Mutations in a nanobody directed at a YwbE family protein

The target is a YwbE family protein, with this sequence: MNGQNRKDIYPGLEVGIILKKDQRTGKLTYGIVKDILTSSPFHSRGIKVRLEDGQVGRVAEISWLDT

The starting nanobody, numbered sequentially along its chain, is: EVQLVESGGGVVQPGGSLRLSCAASGFTISTRTIYWYRQAAGIERELIASINPLGITKYVDSVKGRFTISRDNSENTMYLQMNSLRAEDTGLYYCAKRNYGSVFPYGSGERAFYWGQGTLVTVSS

Structure prediction before any mutation:
Amino acid sequence: MNGQNRKDIYPGLEVGIILKKDQRTGKLTYGIVKDILTSSPFHSRGIKVRLEDGQVGRVAEISWLDT
Amino acid sequence: EVQLVESGGGVVQPGGSLRLSCAASGFTISTRTIYWYRQAAGIERELIASINPLGITKYVDSVKGRFTISRDNSENTMYLQMNSLRAEDTGLYYCAKRNYGSVFPYGSGERAFYWGQGTLVTVSS
Repeated sequence: MNGQNRKDIYPGLEVGIILKKDQRTGKLTYGIVKDILTSSPFHSRGIKVRLEDGQVGRVAEISWLDT
Repeated sequence: EVQLVESGGGVVQPGGSLRLSCAASGFTISTRTIYWYRQAAGIERELIASINPLGITKYVDSVKGRFTISRDNSENTMYLQMNSLRAEDTGLYYCAKRNYGSVFPYGSGERAFYWGQGTLVTVSS
């Protein structure tokens, strides 16, 4: 649900991502967005980001959603 | 060990001001997004404000323009300046941060947070 829309994600946002190695388990890795790697406005598996610590994965959880 | 301790709550009249403090230990407050929540009696906790490591702040509409987060990194403390207080602002105010050291299932929400014990704000005439 969360993390599929590029407009909800910005550098500095705290997110939970699923790393490629964790796709089977769905384990979340938390961090702060540095770069947004998906260019399209929507992705069904989540927008791909790079965290400030260099880890890359698809956003599955956002700590703040603007409504 | 990670701890968050809120202080500065009290009783004020409508239109009054209070400044809440959130003192952090066990981590550097500027390296994590810190959230303010509040809880009125009989209601679930409500996220009201946040400040991220870049200093970017966000607020819910009900407090925007009246509440301001600031941070003093030398004291490892975050503040919430509350102005133009209203009766509906009455509640227990918490600061919180996400627990990065634990594995939580997708959708765990607030269960994945460290919480302070809260500080009570009462707005009454």

All structures and outcomes here are computed predictions, untested by experiment.

Changing the binder's Ser50 to Tyr and Tyr100 to Met is predicted to make it bind worse. Ser50, in CDR2, lies against the target's Trp64. Tyr100, in CDR3, hydrogen bonds to the target's Glu14 and covers Tyr30 and Gly31. The variant cannot be placed reliably, and either crowding at position 50 or loss of the phenol at 100 could be responsible. The starting design remains the reference, the best design so far and the one on which each new mutation is made.

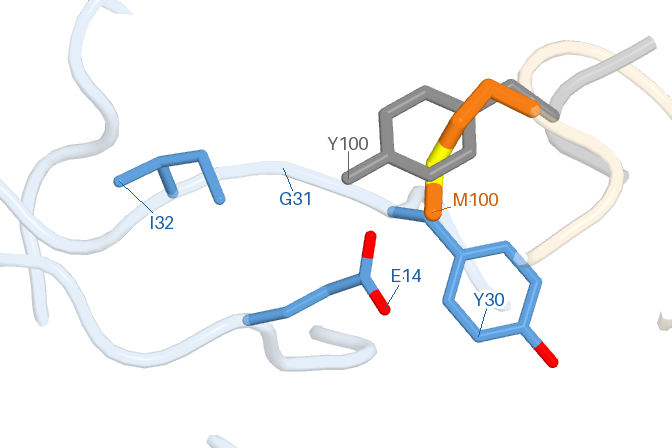
Tyr100 to Met, overlaid on the earlier pose, with the old side chain gray, the new one orange, and target residues Glu14, Tyr30, Gly31 and Ile32 blue. Only one of the repeated predictions is pictured each time, with dashes for its possible hydrogen bonds; the discussion ignores those that don't recur across predictions.

Taken on its own, Thr33 to Val appears to favor binding in the prediction. The CDR1 threonine rests on the target's Glu14, and valine keeps that contact while also reaching Ile32. Exchanging a hydroxyl for a methyl preserves the branched shape and probably suits this nonpolar neighbor. The binder's Tyr35 also meets the target's Trp64, and its Lys58 gains hydrogen bonds to the target's Tyr10 and the Trp64 backbone. This design becomes the reference.

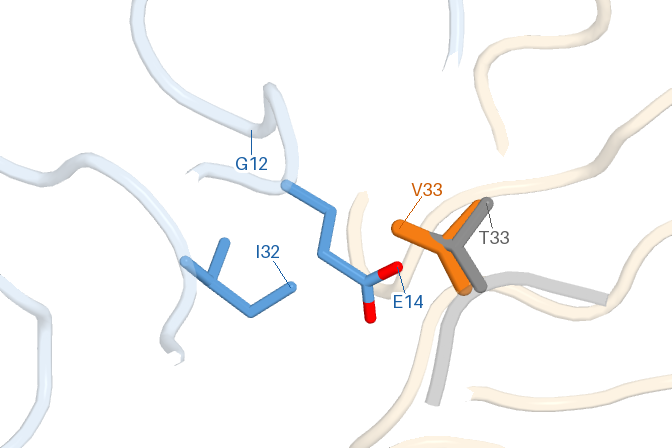
Thr33 to Val beside the target's Gly12, Glu14 and Ile32.

For Tyr35 to Leu with Lys58 to Ser, the computed result is much weaker binding. In the reference, Tyr35 hydrogen bonds to the target's Glu14, Lys58 forms a salt bridge with its Asp66, and both touch its Trp64. Leucine has no hydroxyl, and serine has neither the reach nor the charge of lysine. No dependable pose emerges, and the damage cannot be divided between the mutations.

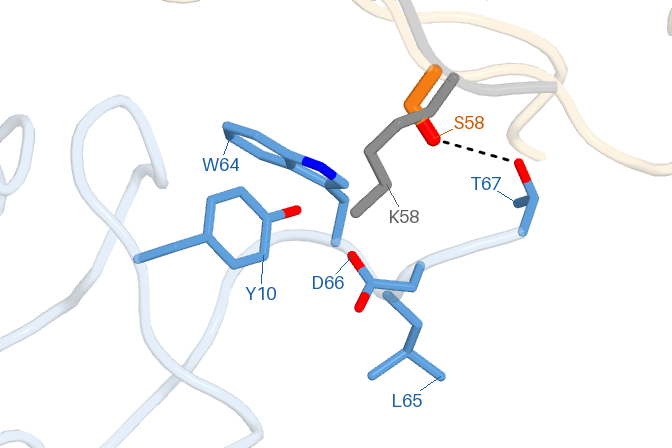
Lys58 to Ser with the target's Tyr10, Trp64, Leu65 and Asp66.

After Val33 to Phe and Tyr35 to His, the binder is expected to lose affinity relative to the reference. Phe33 spreads over the target's Gly12 and Leu13 as well as Glu14 and Ile32, while His35 keeps the bond to Glu14 but leaves Trp64. The pose shifts, adding CDR3 contacts but parting the binder's Pro53, Lys58 and Val60 from the target's Ile32, Tyr10 and Trp64, respectively. The local gains seem not to repay that displacement.

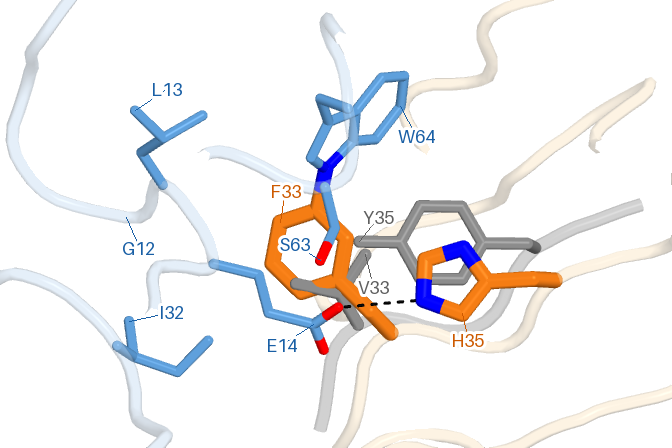
Val33 to Phe and Tyr35 to His among the target's Gly12, Leu13, Glu14, Ile32 and Trp64.

Modelling suggests that Arg98 to Val with Tyr100 to His greatly hinders recognition of the target. Arg98, in CDR3, forms salt bridges with the target's Glu14 and Glu61 and hydrogen bonds with Tyr30 and Ser63. Valine can supply none of these, and histidine may be too short to reach Glu14 as Tyr100 does. With the variant's placement uncertain, neither mutation can be singled out.

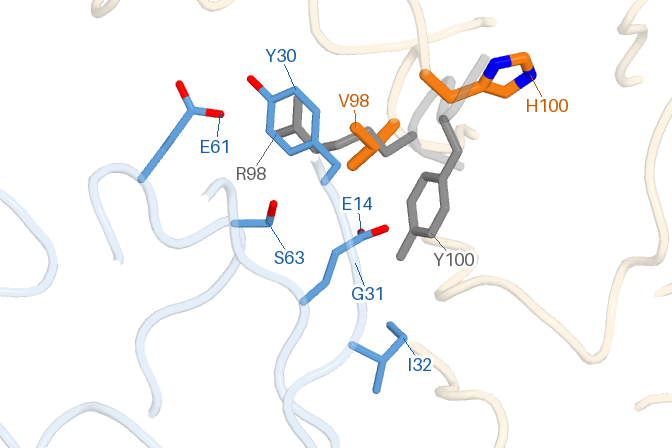
Arg98 to Val and Tyr100 to His near the target's Glu14, Tyr30, Glu61 and Ser63.

Leu54 to Phe in the binder leaves predicted binding about as it is. The CDR2 leucine only grazes the target's Pro11 and Gly12, whereas the larger ring settles against Gly12 and Glu52. Meanwhile the binder's Lys58 loses its bond to the backbone of the target's Trp64. The added surface apparently brings no net benefit, and the reference keeps leucine.

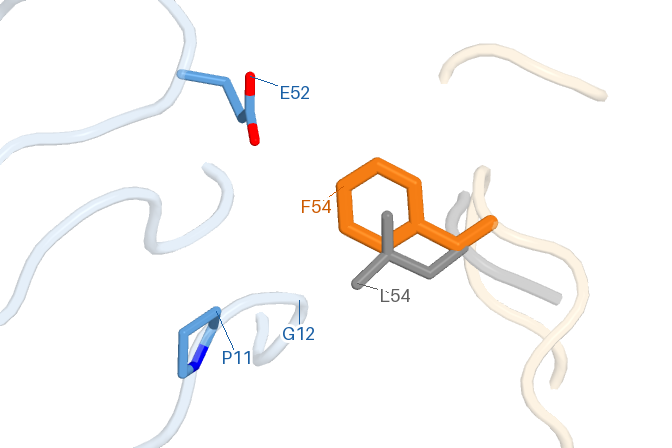
Leu54 to Phe beside the target's Pro11, Gly12 and Glu52.

Changing Tyr59 to His and Tyr100 to Phe is predicted to make the nanobody bind far worse, and no reliable complex results. Tyr59, in CDR2, has only a glancing contact with the target's Trp64. Phenylalanine at 100 retains the ring but lacks the hydroxyl that bonds to the target's Glu14. That hydroxyl is the natural suspect, although a structural role for Tyr59 cannot be excluded.

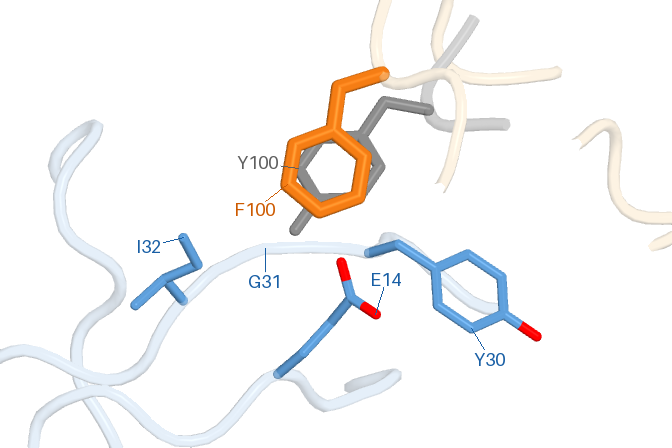
Tyr100 to Phe with the target's Glu14, Tyr30, Gly31 and Ile32.

By itself, Gly107 to Ile appears to disfavor binding in the model. This CDR3 glycine brushes the target's Glu61, and isoleucine finds no lasting partner. The binder's Val103 and Tyr106 come away from the target's Lys27 and Leu28, which suggests that a bulky, branched residue alters how the loop lies.

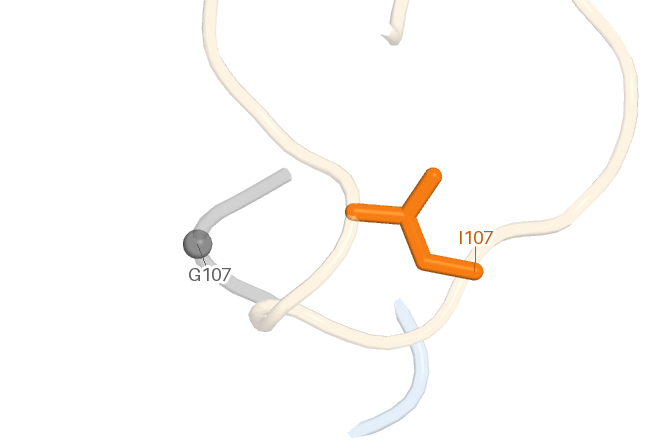
Gly107 to Ile, with the earlier binder overlaid on the new pose and no target residue near enough to draw.

The computation for Arg98 to Glu gives much weaker binding. A positive side chain paired with the target's Glu14 and Glu61 becomes a negative one, and the binder no longer has a well-defined pose. Repulsion among the carboxylates is the likely cause. The result argues against an acid here without establishing that arginine is required.

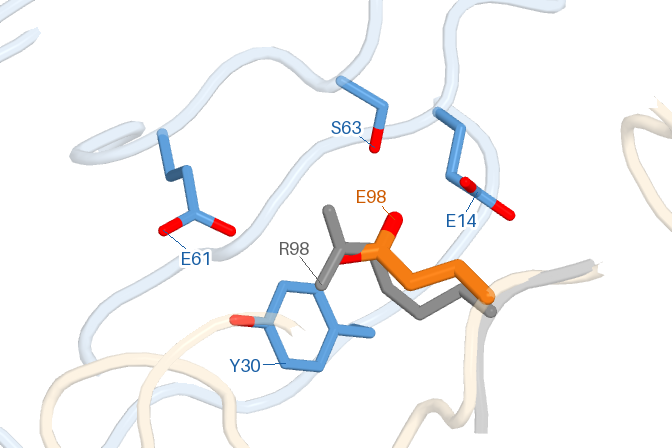
Arg98 to Glu, overlaid on the earlier pose, with the target's Glu14, Tyr30, Glu61 and Ser63.

With Phe104 to Val and Tyr106 to Pro, the binder shows a predicted loss of affinity. In the reference, these CDR3 rings lie on the target, Phe104 against Tyr30 and Tyr106 against Leu28 and Ala60. Neither smaller replacement holds a steady contact. Lost aromatic packing is a plausible explanation, though this design cannot show which ring matters.

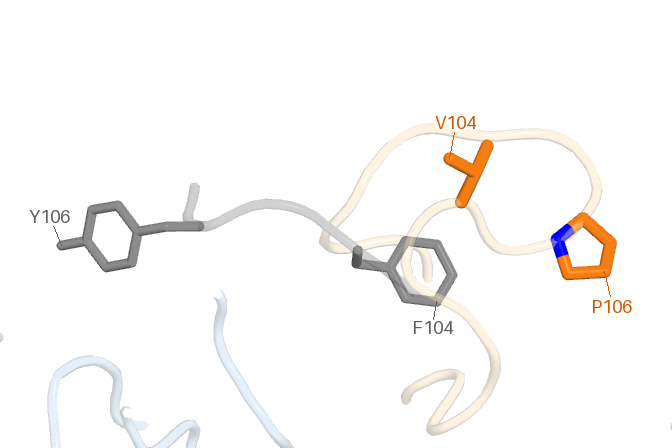
Phe104 to Val and Tyr106 to Pro, with the earlier binder overlaid on the new pose and no target residue within drawing range.

The model indicates that Val33 to Arg severely hinders recognition. Arginine stays against the target's Glu14 and forms a salt bridge with Asp66, but gives up Ile32. The binder's Tyr35 also leaves the target's Trp64, and its Lys58 loses the hydrogen bonds that arrived with valine. Despite the new ion pair and some added CDR3 contacts, a long, charged side chain seems a poor match for this site.

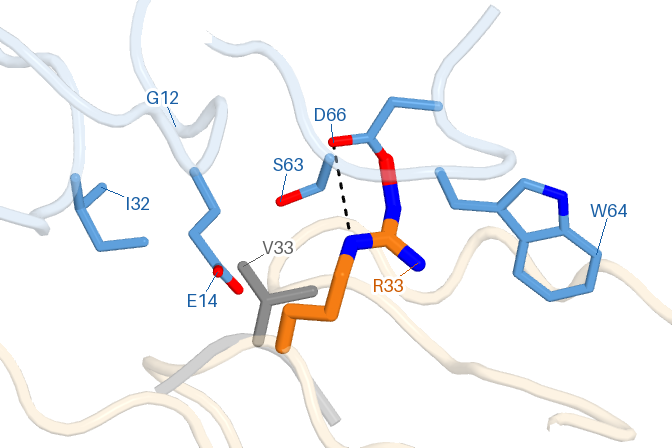
Val33 to Arg among the target's Glu14, Ile32, Trp64 and Asp66.

Gly107 to Pro in the binder weakens modelled binding. Like isoleucine, proline makes no persistent contact, and the binder's Val103 again leaves the target's Lys27. Its Arg98 also loses the hydrogen bond to the target's Tyr30. Since both replacements disturb contacts elsewhere in CDR3, glycine probably allows a backbone shape that they resist.

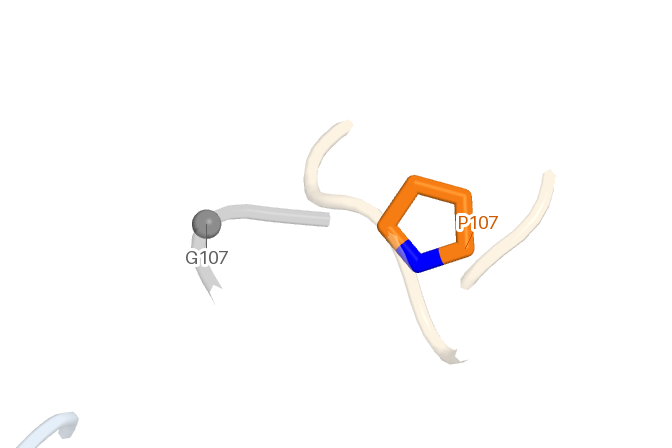
Gly107 to Pro, with the earlier binder overlaid on the new pose and no target residue close enough to appear.

Changing Val103 to Pro and Tyr106 to Pro is predicted to make the nanobody bind better. Pro103 keeps valine's contact with the target's Lys27, and Pro106 rests on Gly26 in place of Leu28 and Ala60. The binder's Ala112 also reaches the target's Tyr30. Prolines restrict the backbone and may hold CDR3 in a suitable shape. Pro106 fares worse alongside Val104, so its value may depend on its neighbors, or it may simply be tolerated. Both prolines join Val33 in the reference.

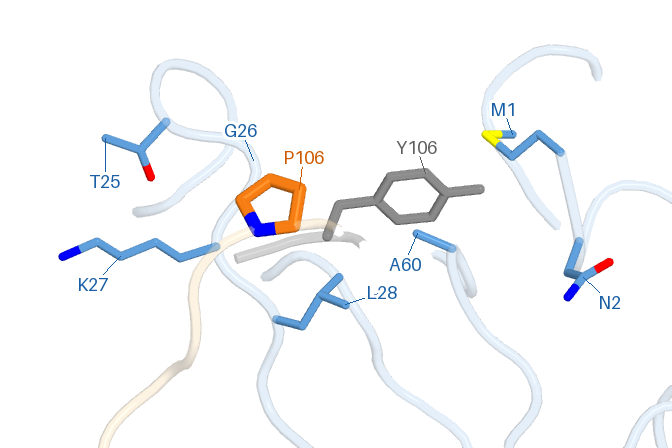
Tyr106 to Pro near the target's Gly26, Lys27, Leu28 and Ala60.

Taken together, Arg98 to Ile and Ser102 to Val appear to favor binding strongly in the prediction. Ile98 gives up arginine's salt bridges and keeps only the packing against the target's Tyr30. Ser102 has no stable partner, whereas Val102 lightly touches the target's Leu28, Thr29 and Tyr30. Between them, the backbone of the binder's Gly101 now hydrogen bonds to the target's Tyr30 backbone and to Gln55. Elsewhere, the binder's Lys58 gains the target's Leu65, while its Asn52 loses a bond to the target's Gly12.

Both new residues are beta-branched and favor an extended backbone, which may help CDR3 pair with the target's strand. Salt bridges also carry a cost in displaced water, so arginine's may be worth less than they look. Neither mutation is tested alone, and both enter the reference.

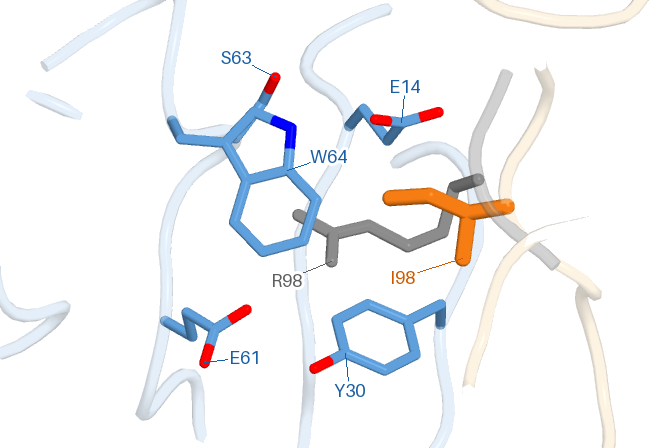
Arg98 to Ile with the target's Glu14, Tyr30, Glu61 and Ser63.

For Pro105 to Tyr, computed binding is much weaker. The CDR3 proline only skims the target's Lys27, while tyrosine lies across Thr25, Gly26 and Lys27. The binder's Pro106 gains the target's Leu28, and its Lys58 loses Leu65. These contacts do not explain so large a decline, and proline may matter chiefly for the shape of the loop.

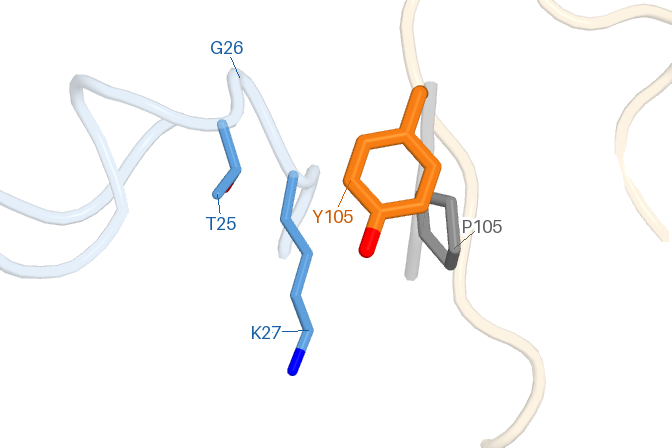
Pro105 to Tyr beside the target's Thr25, Gly26 and Lys27.

After Ile98 to Met and Pro103 to Asn, a large loss of affinity is expected. Met98 touches the target's Glu14 as well as Tyr30, and Asn103 stays on Lys27 while adding a hydrogen bond to Thr29. The binder's Gly101, however, loses its backbone bonds to the target's Tyr30 and Gln55. Both replacements are more flexible, and either could loosen the loop's fit along the strand.

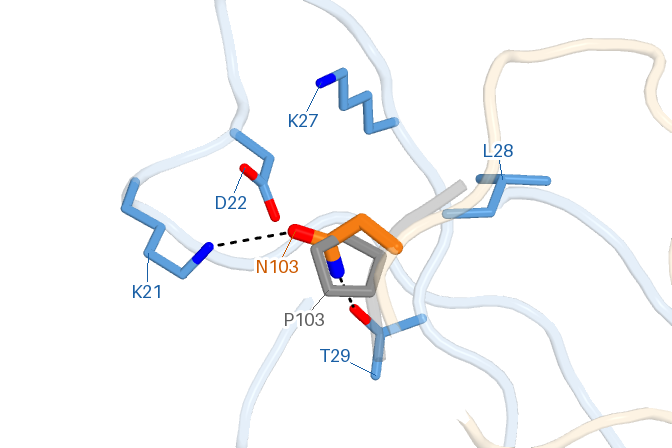
Pro103 to Asn near the target's Lys27, Leu28 and Thr29.

The prediction is that Pro53 to Ser with Ala112 to Trp sharply hinders recognition. Pro53, in CDR2, sits against the target's Ile32, whereas serine merely grazes Gly12. In CDR3, Ala112 is just within reach of the target's Tyr30, and tryptophan finds no consistent contact. Lost nonpolar packing, a large ring that is hard to accommodate, or both may account for the result.

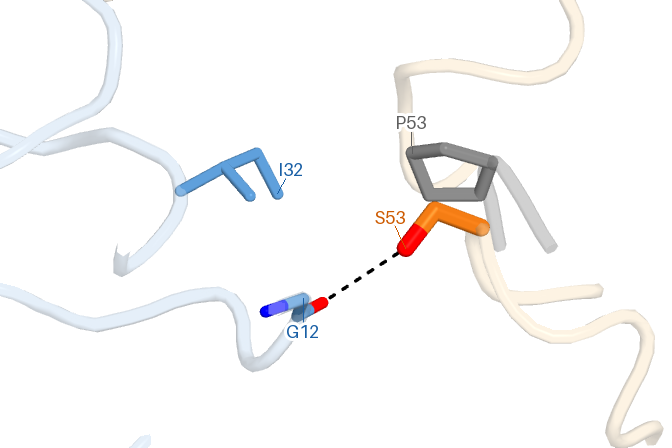
Pro53 to Ser with the target's Gly12 and Ile32.

Tyr35 to Phe with Gly109 to Leu greatly weakens predicted binding. Phe35 touches the target's Trp64 but cannot make tyrosine's hydrogen bonds to Glu14 and Ser63. Leu109, in CDR3, meets the target's Tyr30, while the binder's Phe104 loses its packing there. The missing hydroxyl and the exchange at Tyr30 are both plausible causes, and neither mutation is kept.

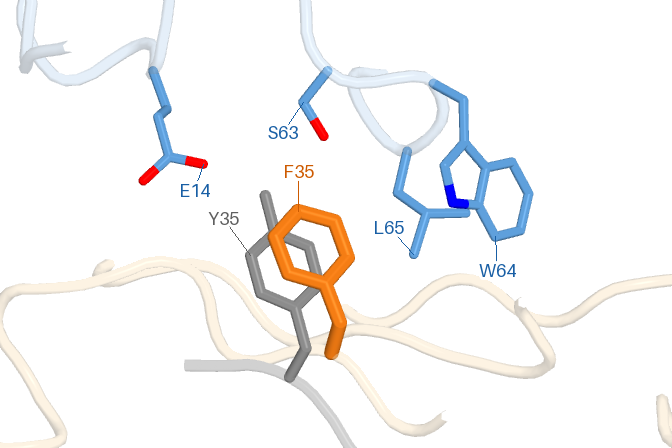
Tyr35 to Phe among the target's Glu14, Ser63, Trp64 and Leu65.

The best design overall carries Thr33 to Val, Arg98 to Ile, Ser102 to Val, Val103 to Pro and Tyr106 to Pro. It is predicted to bind far better than the starting nanobody, and its interface is modelled with confidence. Its sequence is: EVQLVESGGGVVQPGGSLRLSCAASGFTISTRVIYWYRQAAGIERELIASINPLGITKYVDSVKGRFTISRDNSENTMYLQMNSLRAEDTGLYYCAKINYGVPFPPGSGERAFYWGQGTLVTVSS

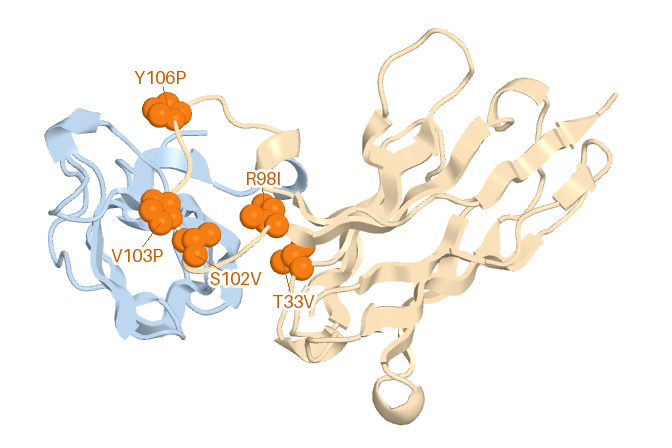
The whole final complex, with the target pale blue, the binder pale orange, and side chains that differ from the start shown as orange spheres.

The predictions favor a binder that offers the target's Glu14 hydrogen bonds from tyrosines at 35 and 100 and covers the neighboring strand with nonpolar side chains. Every design that replaces either tyrosine fares worse, though always with a second mutation present. Position 33 does best with compact valine. The binder's Pro53 and Tyr100 cover the target's Ile32, and its Ile98, Tyr100 and Phe104 gather around the target's Tyr30. Near the target's C-terminus, framework Leu47 supplies a nonpolar surface for Trp64, and the long, positive Lys58 pairs with Asp66.

In CDR3, the predictions appear to reward shape as much as side-chain contact. The backbones of Gly101 and Phe104 bond to those of the target's Tyr30 and Leu28, in a loop with beta-branched residues at 98 and 102, prolines at 103, 105 and 106, and glycine at 107. The predictions disfavor an acid at 98, arginine at 33, tyrosine at 105, and isoleucine or proline at 107. Larger side chains that add contacts of their own tend to be a poor exchange when established contacts are lost elsewhere.